Scientist: The target is a peptidase A2 domain-containing protein from peanut, Arachis hypogaea. Its binding site mixes oily side chains with polar groups and exposed backbone, so how does a nanobody cover the oily parts without stranding the polar ones?

The target sequence is: MSHLCPLYITTTLSGIKVNNILIDGGAAISLLPERMLIKVGKHPNDLIPRNIAVTDFNGTSTPARGLVTLTVKVGSSERNTVFVVVPSRASYNALLGRDWIHGVGAAFYCASECSSMDKRW

The starting nanobody is: QVQLQESGGGLVQAGGSLRLSCAASERLSNFPLMGWYRQAPGKEREFVATIDDLGNTNYADSVKGRFTISRDNAKNTVYLQMNSLKPEDTAVYYCAAIRQRRGSINFYWGQGTQVTVSS

Predicted structure:
């Protein structure tokens, strides 16, 4: 348990400095709390609607508000990452999952395909 | 495999200073981000400071103005200069790094170095 300590960083999401970004290799997908949407310069109308739900470690399922692509820049490293926007009360301001960690693109972000790929992880 | 070796911890009186070093087993250009995190007994590991490969730094509010992170590419080493130390700075300090390789990112932790600030 102690060897799986969370890694929090401050970096830019689409040009906006955001602190408390959690990097979590145990999560298959990247998440953006809905409260952060305006703070990263996006409007709810920018969301791509999808009928998907996100299940946390306790088994609780929360419907997504939609998908948004943000540019994650860490130093000289820059990659576009699709975030599932959720009405979360989590303390993190964004979660970077295995999709960001491994650089897999938006082709994995339909509800069915994302669920299938998670099993292979 | 990437190894991170911390050094420079120890016992110091309040108001004192320490400099932590984190030597990486690879060139620092391989690490878009490196930083320091700390864990006090019974608490979660918390962010202290980071420095990216472009020289941008970020600090926890509790250490701003007292701590300075820097990197020396020639020595493959990142430093944390800790001034005006307080008892609440007592913790194990861990070096952390994000390494990018062919579109994949890996994280590495050092073994930690103890910093104890006595009042």
């Amino acid at each position: 348990m102690s060897h799986l300590c969370p890694l929090y960083i401050t970096t830019t999401l689409s040009g906006i400095k955001v602190n408390n970004i959690l990097i979590d290799g145990g999560a298959a997908i990247s998440l953006l709390p809905e409260r952060m949407l305006i703070k990263v310069g996006k409007h709810p109308n920018d969301l791509i609607p999808r009928n998907i739900a996100v299940t946390d470690f306790n088994g609780t399922s929360t419907p997504a508000r939609g998908l948004v692509t943000l540019t994650v820049k860490v130093g000289s490293s820059e990659r576009n990452t699709v975030f599932v926007v959720v009405p979360s009360r989590a303390s993190y301001n964004a979660l970077l999952g295995r999709d960001w960690i491994h650089g897999v693109g938006a082709a994995f972000y339909c509800a069915s395909e994302c669920s299938s790929m998670d099993k292979r992880w | 495999q990437v190894q991170l070796q911390e050094s420079g911890g120890g016992l110091v009186q309040a108001g004192g200073s320490l400099r932590l070093s984190c030597a990486a087993s690879e060139r620092l250009s391989n690490f878009p981000l490196m930083g320091w995190y700390r864990q006090a007994p019974g608490k979660e590991r918390e962010f202290v400071a980071t420095i990216d490969d472009l020289g941008n730094t970020n600090y926890a509010d509790s250490v701003k103005g007292r701590f300075t992170i820097s990197r020396d590419n020639a020595k493959n080493t990142v430093y944390l200069q800790m001034n005006s130390l307080k008892p609440e700075d007592t913790a194990v300090y861990y070096c952390a790094a994000i390494r990018q390789r062919r579109g994949s990112i890996n994280f590495y932790w050092g073994q930690g170095t103890q910093v104890t600030v006595s009042s």

Colleague: The structures and binding outcomes are all computed, with no experiment behind them. Numbering runs sequentially along each chain, without an antibody scheme. Each step alters the running best, and a substitution carries forward only if it ranks higher.

Scientist: With binder Leu33 to Arg, in CDR1, would you expect a stronger or weaker binder?

Colleague: Far weaker, by prediction. Leu33 rests against the target's Ile9 and Val74, while the arginine variant has no reliable pose. Placing a charge against those hydrocarbon side chains is probably costly.

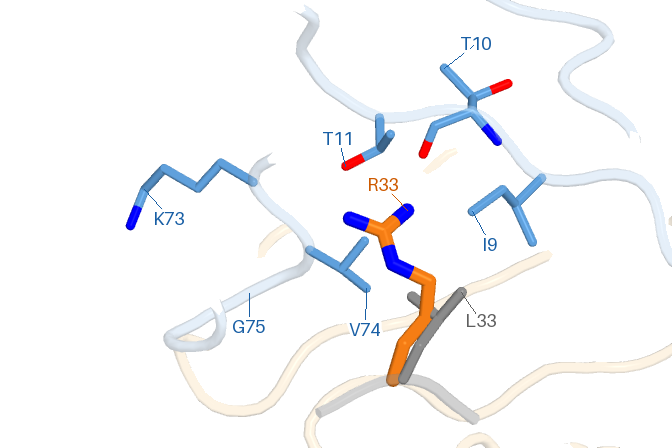
Leu33 to Arg is overlaid on the earlier pose, with the old side chain gray, the new one orange, and target residues including Ile9 and Val74 blue. Throughout, dashed lines are the polar contacts of just the one model drawn; the text counts only contacts that most of the models share.

Scientist: What is the predicted consequence of Gln100 to Lys, in CDR3?

Colleague: Improvement, so it enters the running best. Glutamine hydrogen-bonds to target Ser77, whereas lysine lies against it, and binder Ile98 gains contact with target Ile23. The added packing may outweigh the lost bond.

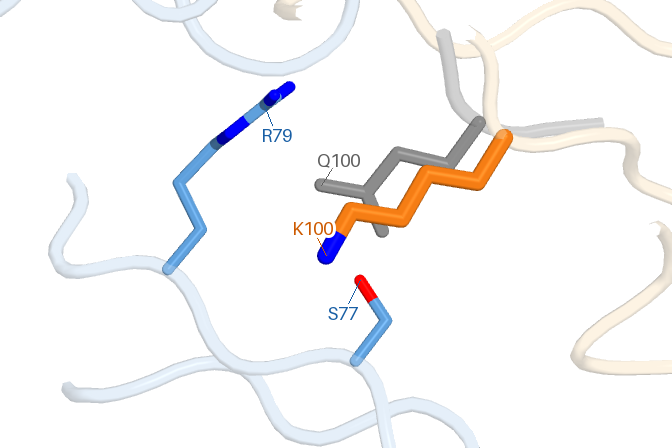
Gln100 to Lys is shown beside target Ser77 and Arg79.

Scientist: Does Lys100 to Leu represent an improvement?

Colleague: No, a predicted regression. Leucine only grazes target Ser77 and Arg79. Binder Phe107 gains target Ile101, but binder Ile98 loses target Ile9 and Ile23. Lysine's flexible chain and charged tip may better suit these polar neighbours.

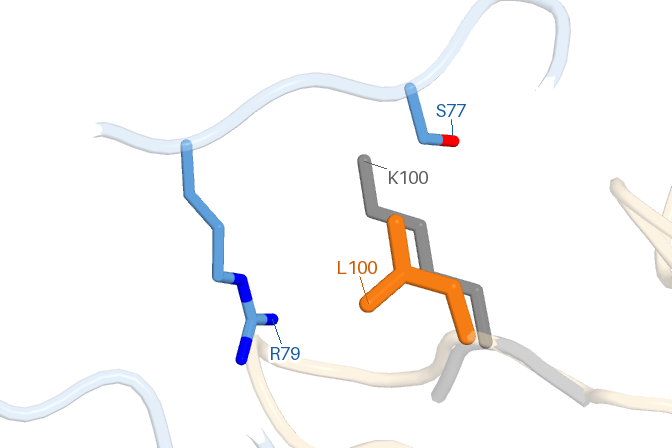
Lys100 to Leu is shown beside target Ser77 and Arg79.

Scientist: If CDR1 carried Pro32 to Tyr, would binding get stronger?

Colleague: No, it is expected to weaken. Proline touches target Val74 and Ser77; tyrosine keeps only Ser77. Although binder Ser104 gains a hydrogen bond to target His102, binder Ile98 loses target Ile9 and Ile23. The larger ring may unsettle the fit.

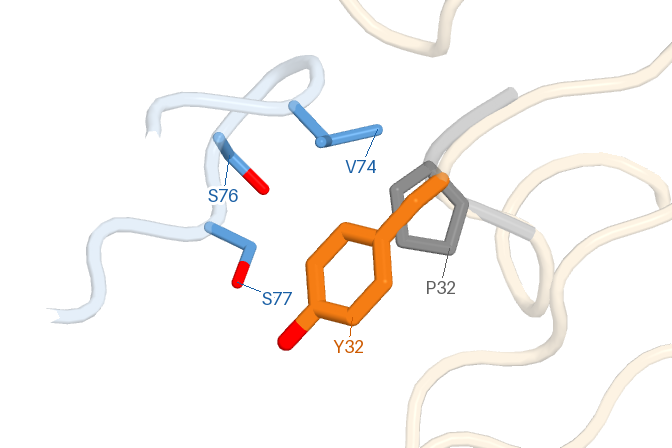
Pro32 to Tyr appears with target Val74, Ser76 and Ser77.

Scientist: Suppose CDR2 takes Asp52 to Asn. What happens to binding?

Colleague: Predicted binding decreases. The substitution removes a negative charge, but both side chains sit against target Gly75, so the contacts don't explain the loss.

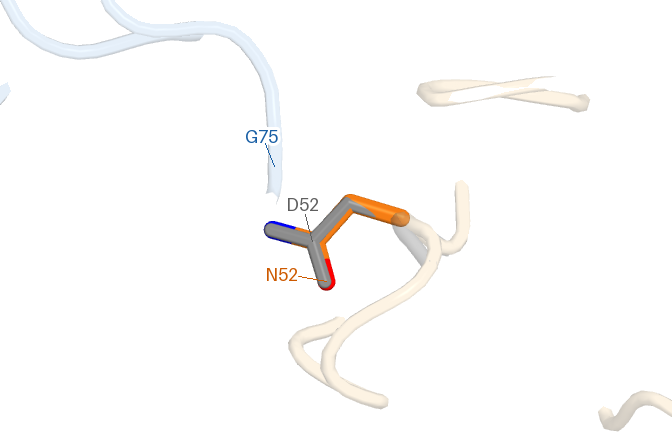
Asp52 to Asn appears with target Gly75.

Scientist: Would Ile105 to Gln, in CDR3, make a stronger or weaker binder?

Colleague: Much weaker, as modelled. Isoleucine nestles against target Arg79 and Trp100, and its backbone hydrogen-bonds to that of target Ile101. The glutamine variant cannot be placed with confidence, suggesting that a polar amide substitutes poorly for this hydrophobic packing.

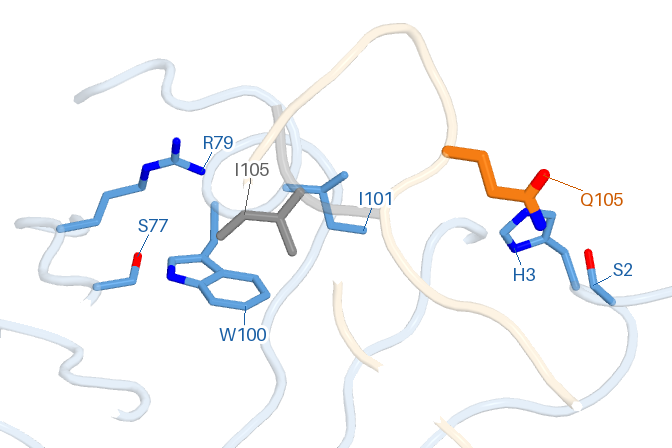
Ile105 to Gln is overlaid on the earlier pose near target Arg79, Trp100 and Ile101.

Scientist: How would you sum up Tyr108 to Trp, also in CDR3?

Colleague: A steep predicted decline. Tyrosine only brushes target His3; tryptophan holds no consistent contact, and the binder shifts position. The extra bulk may disturb how the loop sits, since the lost contact alone explains little.

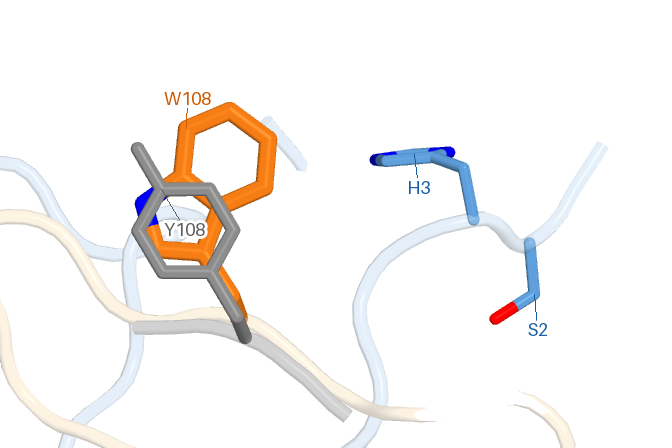
Tyr108 to Trp is shown near target Ser2 and His3.

Scientist: Is Leu54 to Tyr, in CDR2, an improvement?

Colleague: No, a computed regression. Both residues cover target Gly75 and Ser76, but binder Ile98 loses target Ile23, and the binder's framework Trp109 loses target Cys5. The cost may therefore lie away from the substitution.

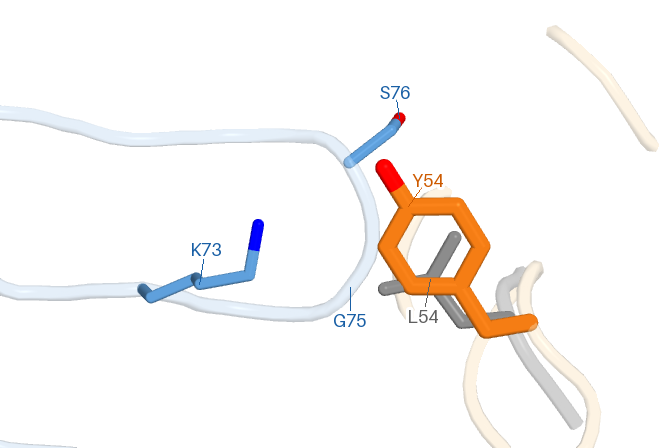
Leu54 to Tyr appears near target Lys73, Gly75 and Ser76, with the old binder overlaid on the new pose.

Scientist: With Ala96 to Ile, at the base of CDR3, would binding strengthen?

Colleague: No, it weakens in the prediction. Alanine skims target Leu7, while isoleucine finds no lasting contact. Binder Phe107 gains target Ile101, but the binder's Ile98 and Trp109 lose target Ile23 and Cys5, respectively. The added bulk seems to displace useful packing.

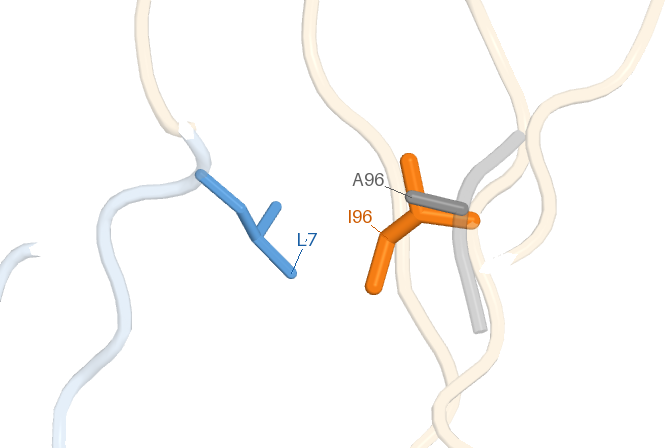
Ala96 to Ile is shown beside target Leu7.

Scientist: What happens on introducing Ile98 to Thr, in CDR3?

Colleague: Predicted binding falls sharply. Isoleucine spans the target's Leu7, Ile9 and Ile23, whereas threonine scarcely reaches Leu7 and Ile23. A shorter, more polar side chain probably leaves this hydrophobic patch poorly covered.

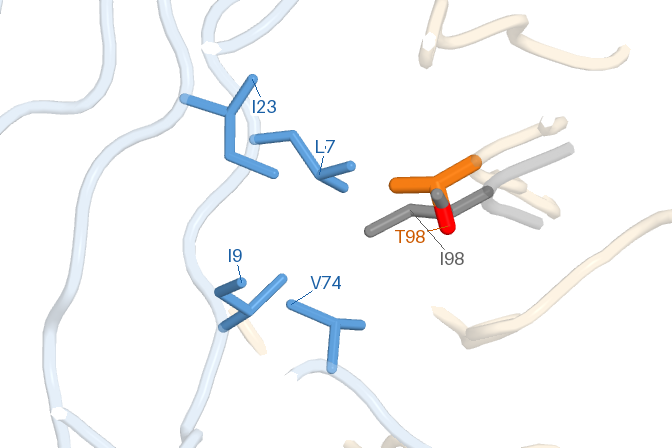
Ile98 to Thr appears among target Leu7, Ile9, Ile23 and Val74.

Scientist: Would you call the binder with Pro32 to Phe stronger or weaker?

Colleague: Weaker, by prediction. Like tyrosine, phenylalanine keeps target Ser77 and loses Val74. Binder Ser104 again bonds to target His102, while binder Ile98 loses target Ile9 and Ile23. That points to ring size or the loss of proline's rigidity, rather than tyrosine's hydroxyl.

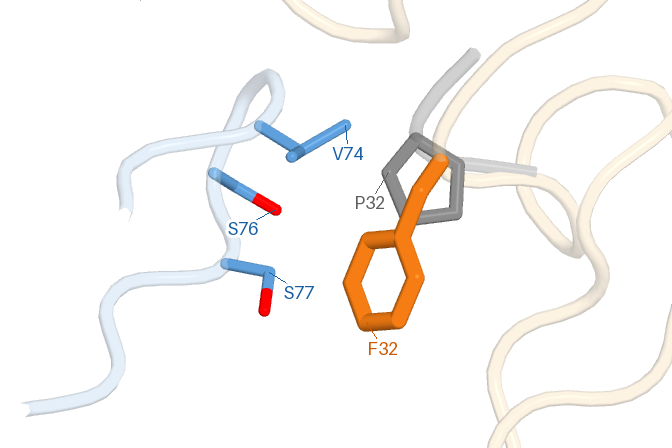
Pro32 to Phe appears with target Val74, Ser76 and Ser77.

Scientist: What verdict describes the prediction for Phe107 to Tyr, in CDR3?

Colleague: Improvement, and it joins Lys100 in the running best. The ring stays against target Leu7 and Ile23 and now also reaches Leu4. Tyrosine preserves the aromatic surface, while its hydroxyl may suit the nearby target backbone.

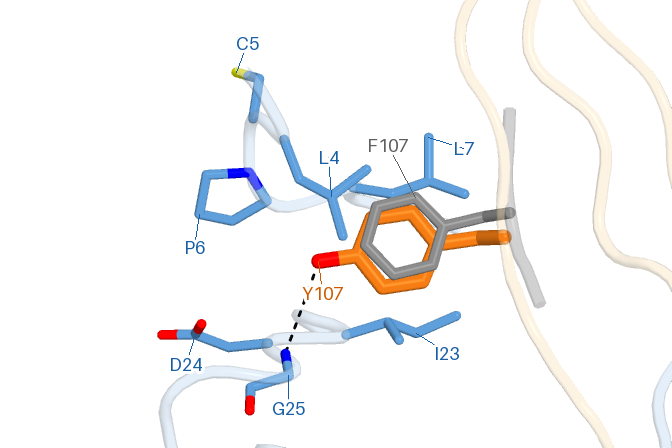
Phe107 to Tyr is shown with target residues including Leu4, Leu7, Ile23 and Gly25.

Scientist: Does Asp52 to Ala improve binding?

Colleague: No, it is a large predicted regression. Aspartate lies against target Gly75, and with alanine no dependable pose emerges. Since asparagine also falls short, the carboxylate may matter, though that contact doesn't reveal why.

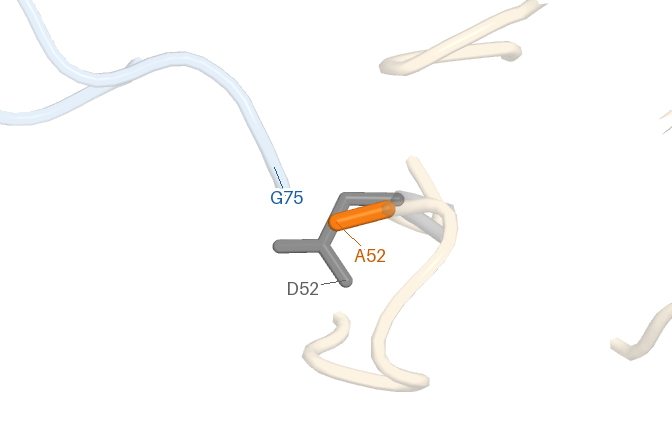
Asp52 to Ala appears with target Gly75.

Scientist: If the binder carried Leu33 to Asp, would it hold more tightly?

Colleague: No, its modelled binding is far weaker. Leucine's fit against target Ile9 and Val74 gives way to an uncertain pose. Both charges fare badly here, which suggests that this spot needs a nonpolar partner.

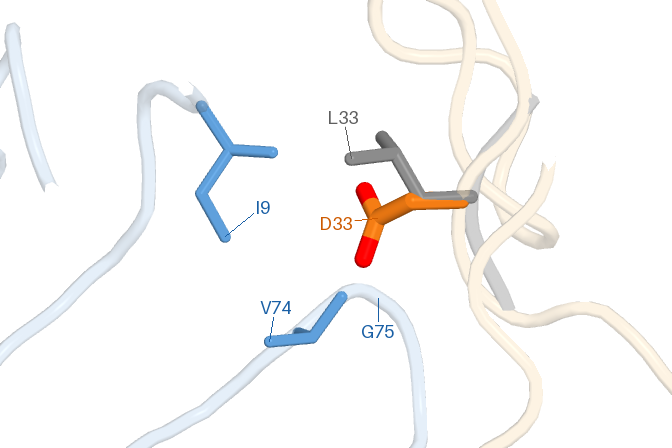
Leu33 to Asp is overlaid on the earlier pose near target Ile9, Val74 and Gly75.

Scientist: Suppose CDR3 takes Gly103 to Lys. What happens to binding?

Colleague: Predicted binding stays about level, so the running best keeps glycine. Either residue hydrogen-bonds to target Arg79 through its backbone, which probably makes the added side chain unimportant.

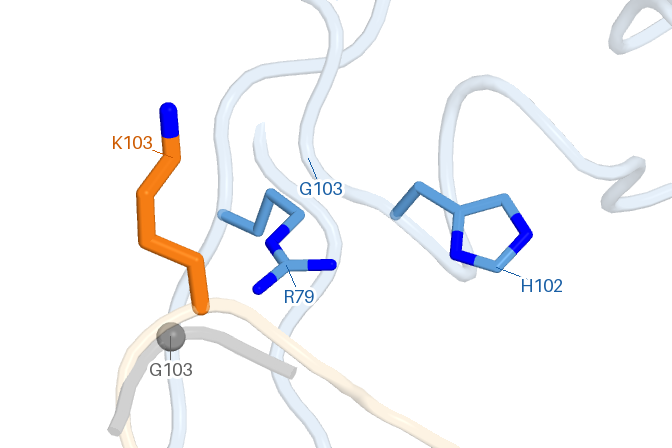
Binder Gly103 to Lys is shown near the target's Arg79, His102 and Gly103.

Scientist: Would Ile105 to Leu give a stronger or weaker binder?

Colleague: Far stronger, by prediction, making it the running best. Leucine keeps the packing against target Arg79 and Trp100 and the backbone bond to Ile101. It gives up packing against target Ile101, which binder Tyr107 picks up. Moving the side chain's branch may let these neighbours fit together better, though the contacts hardly explain so large a gain.

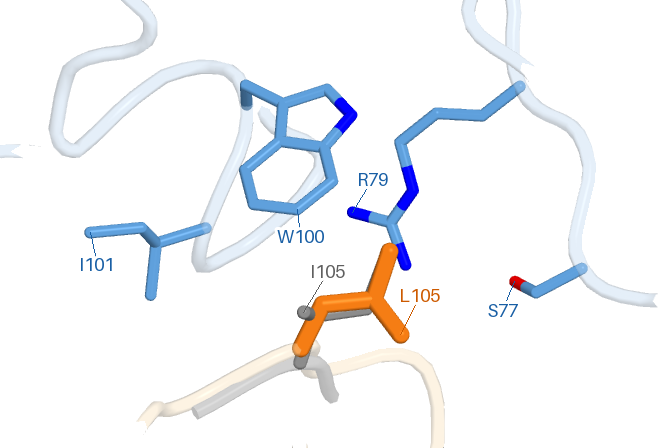
Ile105 to Leu appears among target Ser77, Arg79, Trp100 and Ile101.

Scientist: Which design ranks highest overall?

Colleague: The one combining Gln100 to Lys, Phe107 to Tyr and Ile105 to Leu, which is predicted to bind far better than the start, with a confidently modelled interface.

Its sequence is: QVQLQESGGGLVQAGGSLRLSCAASERLSNFPLMGWYRQAPGKEREFVATIDDLGNTNYADSVKGRFTISRDNAKNTVYLQMNSLKPEDTAVYYCAAIRKRRGSLNYYWGQGTQVTVSS

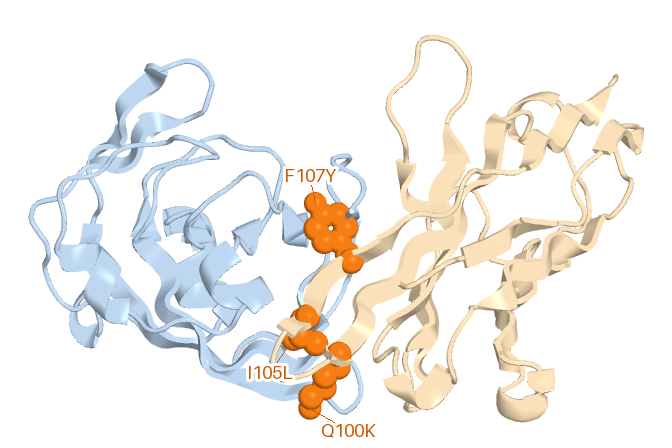
The final complex shows the target in pale blue and the binder in pale orange, with side chains that differ from the start as orange spheres.

Scientist: So what does this target want from a binder?

Colleague: The predictions favor a closely fitted hydrophobic core. Binder Leu33 covers target Ile9 and Val74, binder Ile98 spans target Leu7, Ile9 and Ile23, and binder Leu105 meets target Arg79 and Trp100. Binder Tyr107 adds aromatic packing and, in the final model, a hydrogen bond to target Gly25's backbone.

Around that core, they favor the binder's compact Pro32, acidic Asp52, aliphatic Leu54 and flexible Lys100. Its Tyr37, Asp53, Asn58 and Trp109 hydrogen-bond to target Tyr8, Ser76, Lys17 and Cys5, respectively, although no step tests them.

They disfavor charge at binder position 33, polar replacements at 98 and 105, aromatic rings at 32 and 54, and extra bulk at 96 and 108. Several lower-ranked variants loosen Ile98's packing from elsewhere, so judge each substitution by its effect on the whole interface.